Sequence changes in a nanobody designed against a YokE-like PH domain

The target was a YokE-like PH domain-containing protein from Bacillus.

Target sequence: MNTLLTEAKHMLHYDEIIISSIKCSLETFQYRGAARPGVLILTNQKLFFYGPNMLGKAMFEEYSYHEISTIKEQKNLFGTKISILYGTEWVKFKYIQSSNPEAFVEKVREKILLSK

Starting nanobody, numbered sequentially along the chain: QVQLQESGGGLVQAGGSLRLSCAASGNIFRILKMGWYRQAPGKEREFVAGIDSRGSTKYADSVKGRFTISRDNAKNTVYLQMNSLKPEDTAVYYCAVAVRELSSPRMGFVYWGQGTQVTVSS

Here is the predicted structure of the unmutated complex.
Amino acid sequence: MNTLLTEAKHMLHYDEIIISSIKCSLETFQYRGAARPGVLILTNQKLFFYGPNMLGKAMFEEYSYHEISTIKEQKNLFGTKISILYGTEWVKFKYIQSSNPEAFVEKVREKILLSK
Amino acid sequence: QVQLQESGGGLVQAGGSLRLSCAASGNIFRILKMGWYRQAPGKEREFVAGIDSRGSTKYADSVKGRFTISRDNAKNTVYLQMNSLKPEDTAVYYCAVAVRELSSPRMGFVYWGQGTQVTVSS
Repeated sequence: MNTLLTEAKHMLHYDEIIISSIKCSLETFQYRGAARPGVLILTNQKLFFYGPNMLGKAMFEEYSYHEISTIKEQKNLFGTKISILYGTEWVKFKYIQSSNPEAFVEKVREKILLSK
Repeated sequence: QVQLQESGGGLVQAGGSLRLSCAASGNIFRILKMGWYRQAPGKEREFVAGIDSRGSTKYADSVKGRFTISRDNAKNTVYLQMNSLKPEDTAVYYCAVAVRELSSPRMGFVYWGQGTQVTVSS
């Protein structure tokens, strides 16, 4: 995780500040149940996912706060899922490795509110 | 789907200069960052210089004042001008580029060049 987070910092603007991060997996459309492990990072400028792909090459996704209409947290027997509505598409993160995913979600909601 | 073309390495005497280039082409929506890393034999890969999409630059302390990074946005190309070269600068230099691709504007990848040898003779 430290190596992955260090690599993710290289993708940020030099004035961009990481506020919080969580280990998770990005759920993909093409393979039901498939997920890409990585880190979801809340910054002062955007929400940002960083992780390797199937070939070991790192991938990332950027989510502008003003284009996120909602963020949801859902718990079940297998843990917590976080979902954002980005434009017209749901983006889903599962296998959340955090003792307090609610705190992360609330910080994202604050950024969404401030972006309006 | 993005290709990197590196050039400009070689052998140079101490005190000399080299200019590295790295051009990105292919399925590019937006380039977020471009930069240079280096790896000397027996050492870990280290950051040398980077430039973000806003033009802000950062340098490793060991190269400040001697190396200059710049980019040409029209050509999707990053340059590293290396002046006052020292034998300690001998390494394989790697271009790294963070790219958002056309097929999914929010998704992107980090691409690494194959590396170019820079050798500074003592």

Every structure, gain, loss and neutral result described here was computed rather than measured.

1. The first mutant changed the nanobody's CDR3 loop, with F to L at position 109 and V to F at position 110. It underperformed the starting design, the initial reference, in silico. F109 had rested against target K57 and M59, whereas leucine reached only M59. F110 kept the backbone hydrogen bond to target A58 but traded packing on A58 for H10, and binder R106 lost its backbone bond to target E62. Either change could have been responsible, and neither was kept.

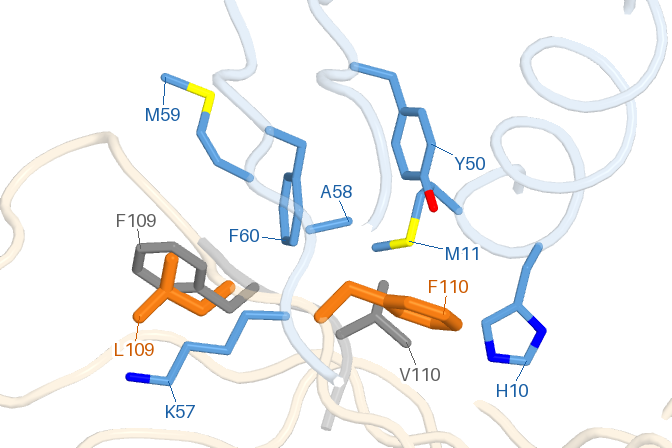
V to F at position 110 and F to L at position 109 near target H10, M11 and K57 to F60, with old side chains gray, new ones orange and target residues blue. Dashes in these pictures mark polar contacts in a single prediction; the discussion ignores those that don't recur across predictions.

2. With K to R at position 33 in CDR1 and F to Y at position 109, predicted binding was reduced. Arginine preserved lysine's hydrogen bonds to the backbone of target K9, H10 and L12, but no longer packed against M11 or L12, and binder D52 lost its packing on target H13. Tyrosine matched the contacts of F109. A poorer fit of the broad arginine tip was plausible, though untested alone, and the reference stood.

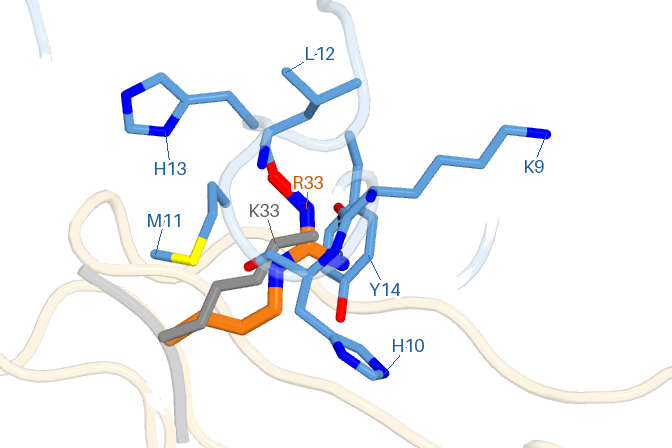
K to R at position 33 beside target K9 to Y14.

3. This CDR2 mutant combined I to V at position 51 with S to Y at position 56 and was inferior by the score. Position 51 only grazed target Y14 before and after, while the new tyrosine lay against Y14, which serine had scarcely reached. The added contact did not translate into a better design, and both changes were dropped.

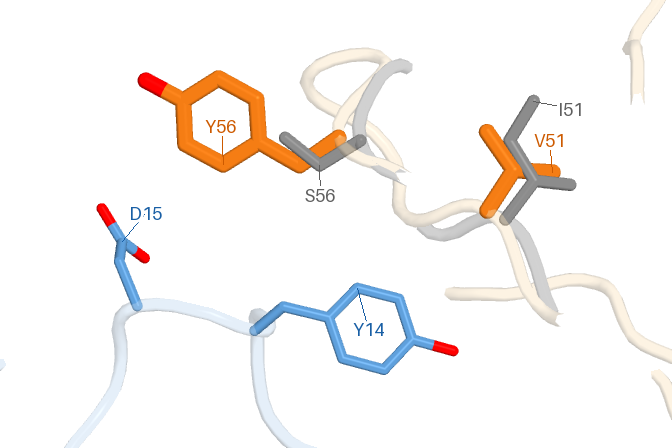
S to Y at position 56 and I to V at position 51 near target Y14 and D15.

4. G to Y at position 50 in CDR2 and G to S at position 108 in CDR3 gave a mutant expected to be a weaker binder. Y50 hydrogen-bonded to target H13, and S108 added packing on target F60 while keeping its backbone bond. However, the nanobody shifted: its W112 reached target G56, and its K33 lost contacts with target H10 and Y14. One or both glycines may have provided room for a close approach, and both were retained.

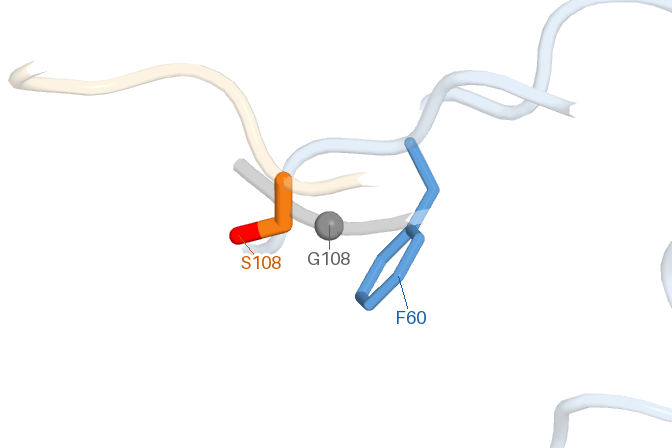
G to S at position 108 next to target F60.

5. Changing S to T at position 53 in CDR2 and Y to P at position 111 in CDR3 was predicted to diminish binding greatly. In the reference, S53 hydrogen-bonded to target H13 and Y111 leaned on target K57. The mutant could not be placed reliably on the target and was discarded. Proline restricts the backbone and might have distorted CDR3, but no dependable contacts were available to test that idea.

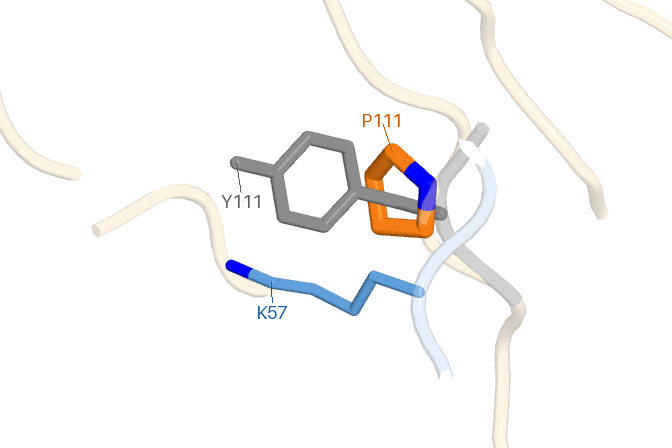
Y to P at position 111 near target K57.

6. The single change S to T at position 56 underperformed in silico and was not kept. Threonine, larger by one methyl group, packed against target Y14, as tyrosine had in mutant 3. No lost contact explained the decline, but together the two results suggested that extra bulk was unwelcome here.

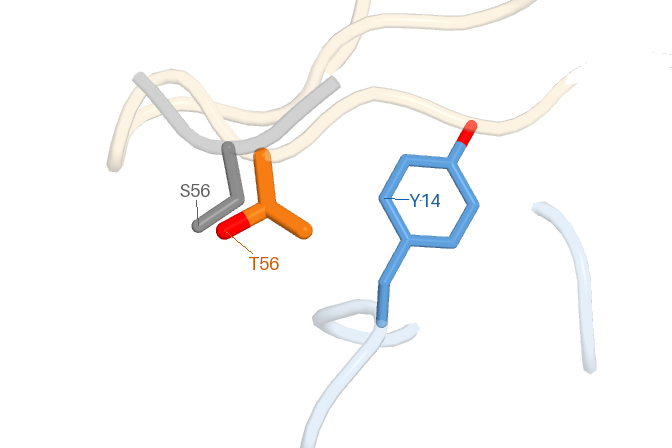
S to T at position 56 beside target Y14.

7. Two CDR3 changes, R to N at position 100 and R to M at position 106, left the design far inferior by the score. R100 had only brushed the target, but R106 had formed salt bridges with target E61 and E89 and lain against Y63 and Y86. The mutant had no trustworthy bound arrangement. Removing two positive charges beside an acidic patch was a likely cause, though their separate roles were unresolved, and the starting design remained the reference.

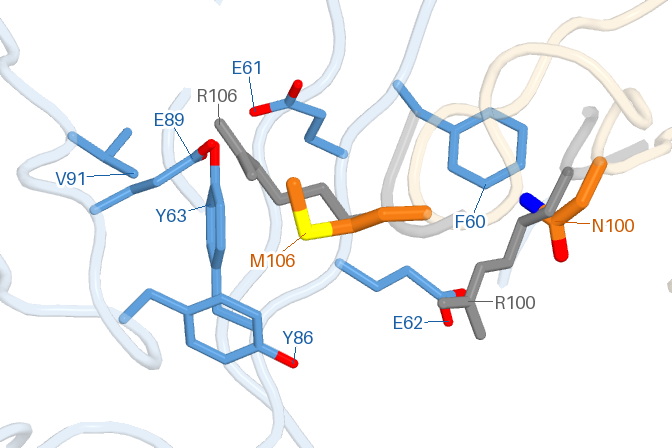
R to M at position 106 and R to N at position 100 near target E61, E62, Y63, Y86 and E89.

8. Predicted binding was improved by M to R at position 107 in CDR3. Methionine had packed against target M59 and E61. Arginine kept both contacts and added a salt bridge to E61, so it probably helped by offering a similarly long chain with a charge suited to the acidic strand. This mutant became the reference.

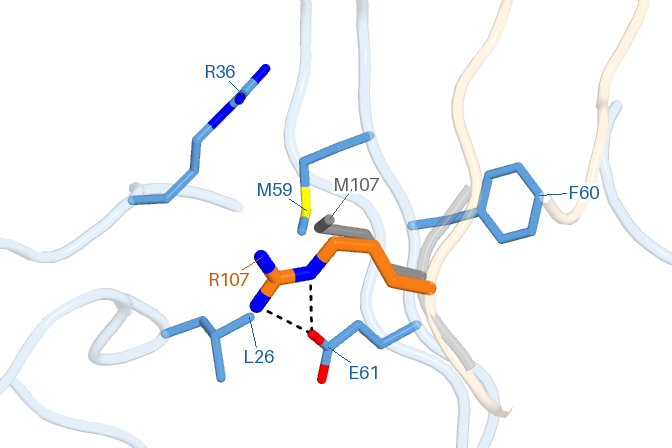
M to R at position 107 alongside target M59, F60 and E61.

9. The mutant with R to H at position 106 was expected to be a weaker binder and was set aside. Histidine retained the packing on target E61, Y63 and Y86 and the backbone bond to E62, but lost the salt bridges to E61 and E89. Since histidine is shorter and mostly uncharged, this single change pointed to the value of arginine's reach and charge.

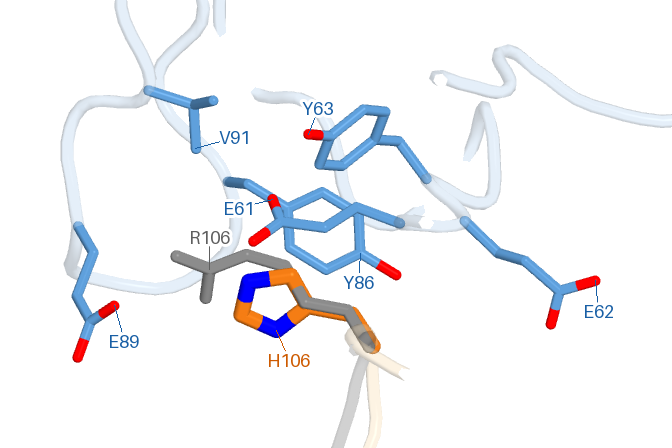
R to H at position 106 among target E61, Y63, Y86 and E89.

10. Together, K to F at position 33 and R to L at position 100 outperformed the reference in silico. F33 gave up lysine's hydrogen bonds to the target backbone but still packed on H10, M11 and Y14. R100, which by now formed a salt bridge with target E62, gave way to a leucine against target F60, while binder R30 took over the bridge. Covering nonpolar surface without leaving E62 unpaired may have explained the gain. Neither change was isolated, and both were carried forward.

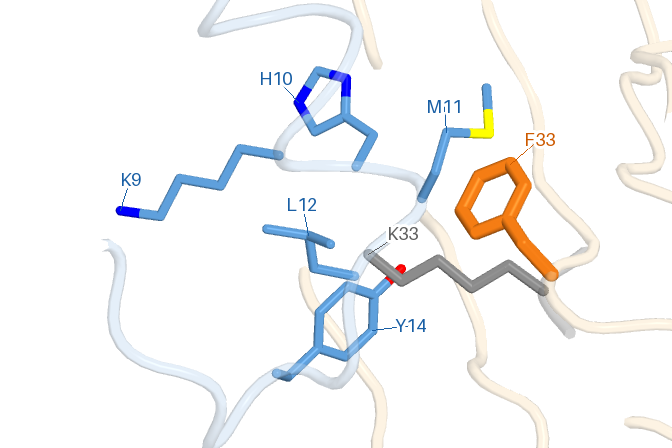
K to F at position 33 near target H10, M11 and Y14.

11. On its own, F to L at position 109 was predicted to diminish binding. Leucine still touched target K57 and M59. Elsewhere, binder R106 lost packing on target E61, while binder D52 and K58 gained hydrogen bonds. These mixed shifts gave no clear explanation, although a flat ring may have covered this surface better. F109 stayed.

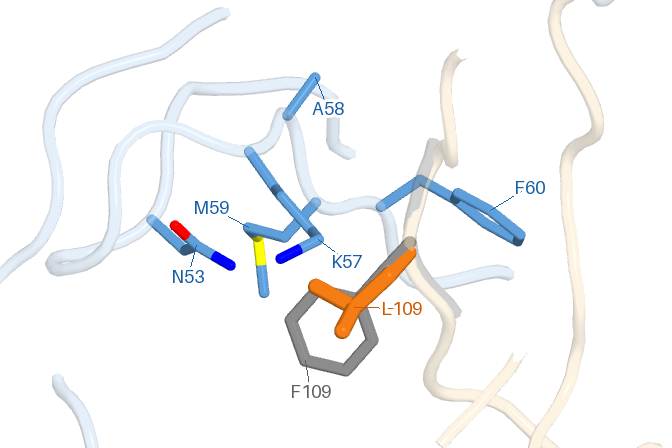
F to L at position 109 beside target K57 and M59.

12. A CDR2 mutant with R to I at position 54 and S to G at position 56 was superior by the score. Position 54 lost a salt bridge to target D15 and a hydrogen bond to Q45, but isoleucine packed on Y14 as well as H13. Glycine largely withdrew from Y14, which S56 had come to contact. Binder K58 left Y14 and bonded to the backbone of target K9, and binder Y37 and A98 gained packing on target H10 and M11, respectively. The pair may have let the loop settle more comfortably, and both entered the reference.

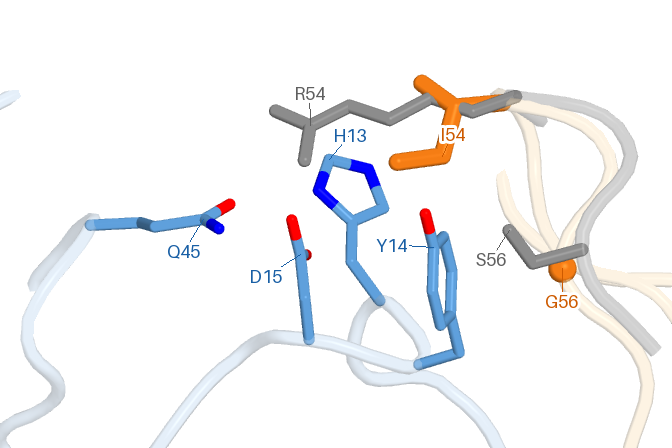
R to I at position 54 and S to G at position 56 near target H13, Y14, D15 and Q45.

13. After L to V at position 32 in CDR1 and F to W at position 109, predicted binding was essentially unchanged. The shorter valine kept target F60 but lost E62, and binder R30 lost its salt bridge there. Tryptophan covered target K57 and M59 as phenylalanine had. Another aromatic ring seemed tolerable, although opposing effects could have cancelled, and the reference was kept.

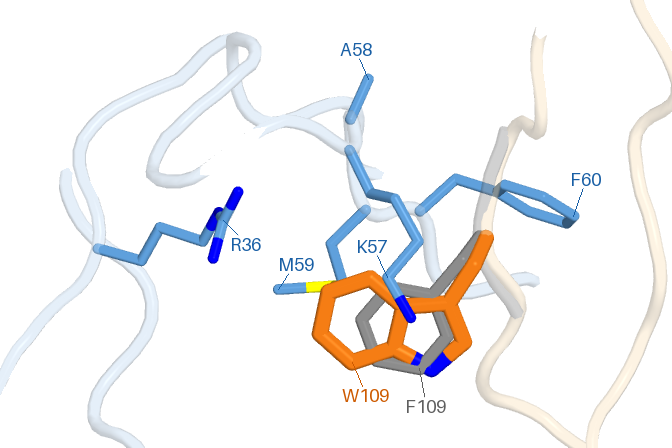
F to W at position 109 next to target K57 and M59.

14. Combining G to F at position 56 with A to V at position 98 in CDR3 sharply reduced predicted binding. A98 had nestled against target M11 and F60, and G56 had hardly met Y14. Both replacements were larger, so crowding was conceivable, but the mutant's placement was too uncertain to show it. Neither was adopted.

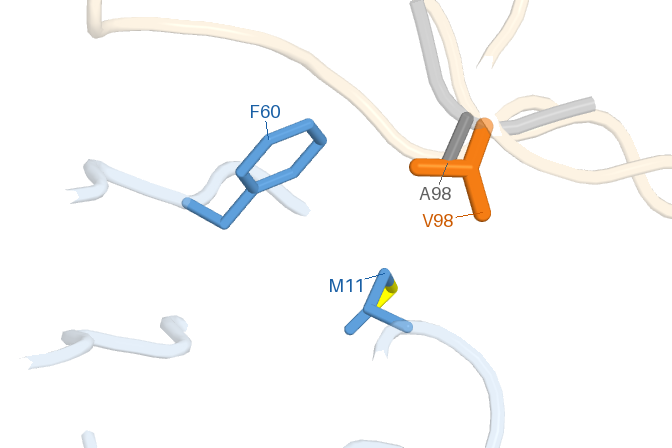
A to V at position 98 near target M11 and F60.

15. The mutant carrying L to F at position 32 and G to P at position 56 underperformed by a wide margin in silico. F32 added target F48 to its contacts with F60 and E62, and proline pressed on target Y14. Meanwhile, binder S53 lost its hydrogen bond to target H13, and binder I54 lost its hold on Y14. This pattern suggested that proline disturbed CDR2, though F32 may have contributed, and both were rejected.

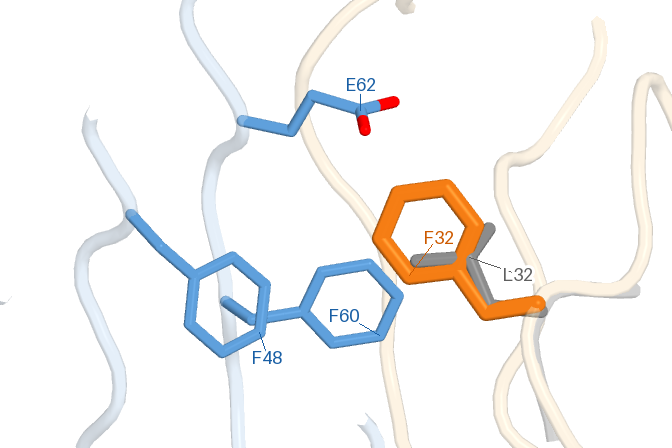
L to F at position 32 beside target F48, F60 and E62.

16. V to A at position 99 in CDR3 left the design about level by the score. Both residues only skimmed target F60, although binder V110 lost its packing there. The side chain at position 99 appeared to matter little, and valine was retained.

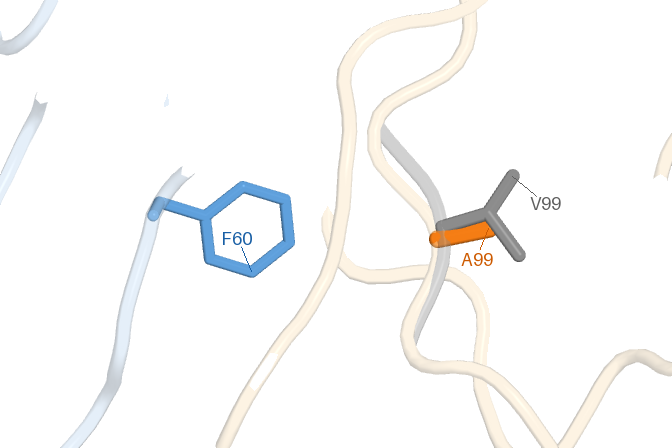
V to A at position 99 near target F60.

The best design was mutant 12, expected to be a far stronger binder than the starting nanobody. It carried K to F at position 33, R to I at position 54, S to G at position 56, R to L at position 100 and M to R at position 107.

Final sequence: QVQLQESGGGLVQAGGSLRLSCAASGNIFRILFMGWYRQAPGKEREFVAGIDSIGGTKYADSVKGRFTISRDNAKNTVYLQMNSLKPEDTAVYYCAVAVLELSSPRRGFVYWGQGTQVTVSS

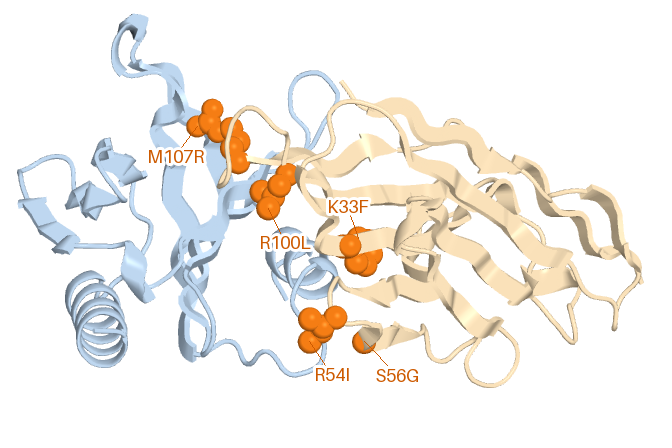
The whole final complex, with the target pale blue, the binder pale orange and side chains that differ from the start as orange spheres.

The predictions favored a CDR3 whose backbone, at positions 106, 108 and 110, paired with target E62, F60 and A58. Along it, they favored arginines at 106 and 107 for the acidic patch of target E61 and E89, and an aromatic ring at 109 over target K57 and M59. Nonpolar binder residues L32, A98 and L100 surrounded target F60, with binder R30 pairing with E62. Against target H10 to Y14, the preferred design placed hydrophobic side chains at 33 and 54 and glycine at 56, each supported only as part of a pair, alongside hydrogen bonds from binder Y37, D52, S53 and K58.

Single changes argued against losing the charge at binder position 106, placing leucine at 109 or adding bulk at 56. Paired changes gave less certain warnings against proline at 56 or 111 and larger residues at 50, 98 or 108, where the target seemed to need room more than extra contact.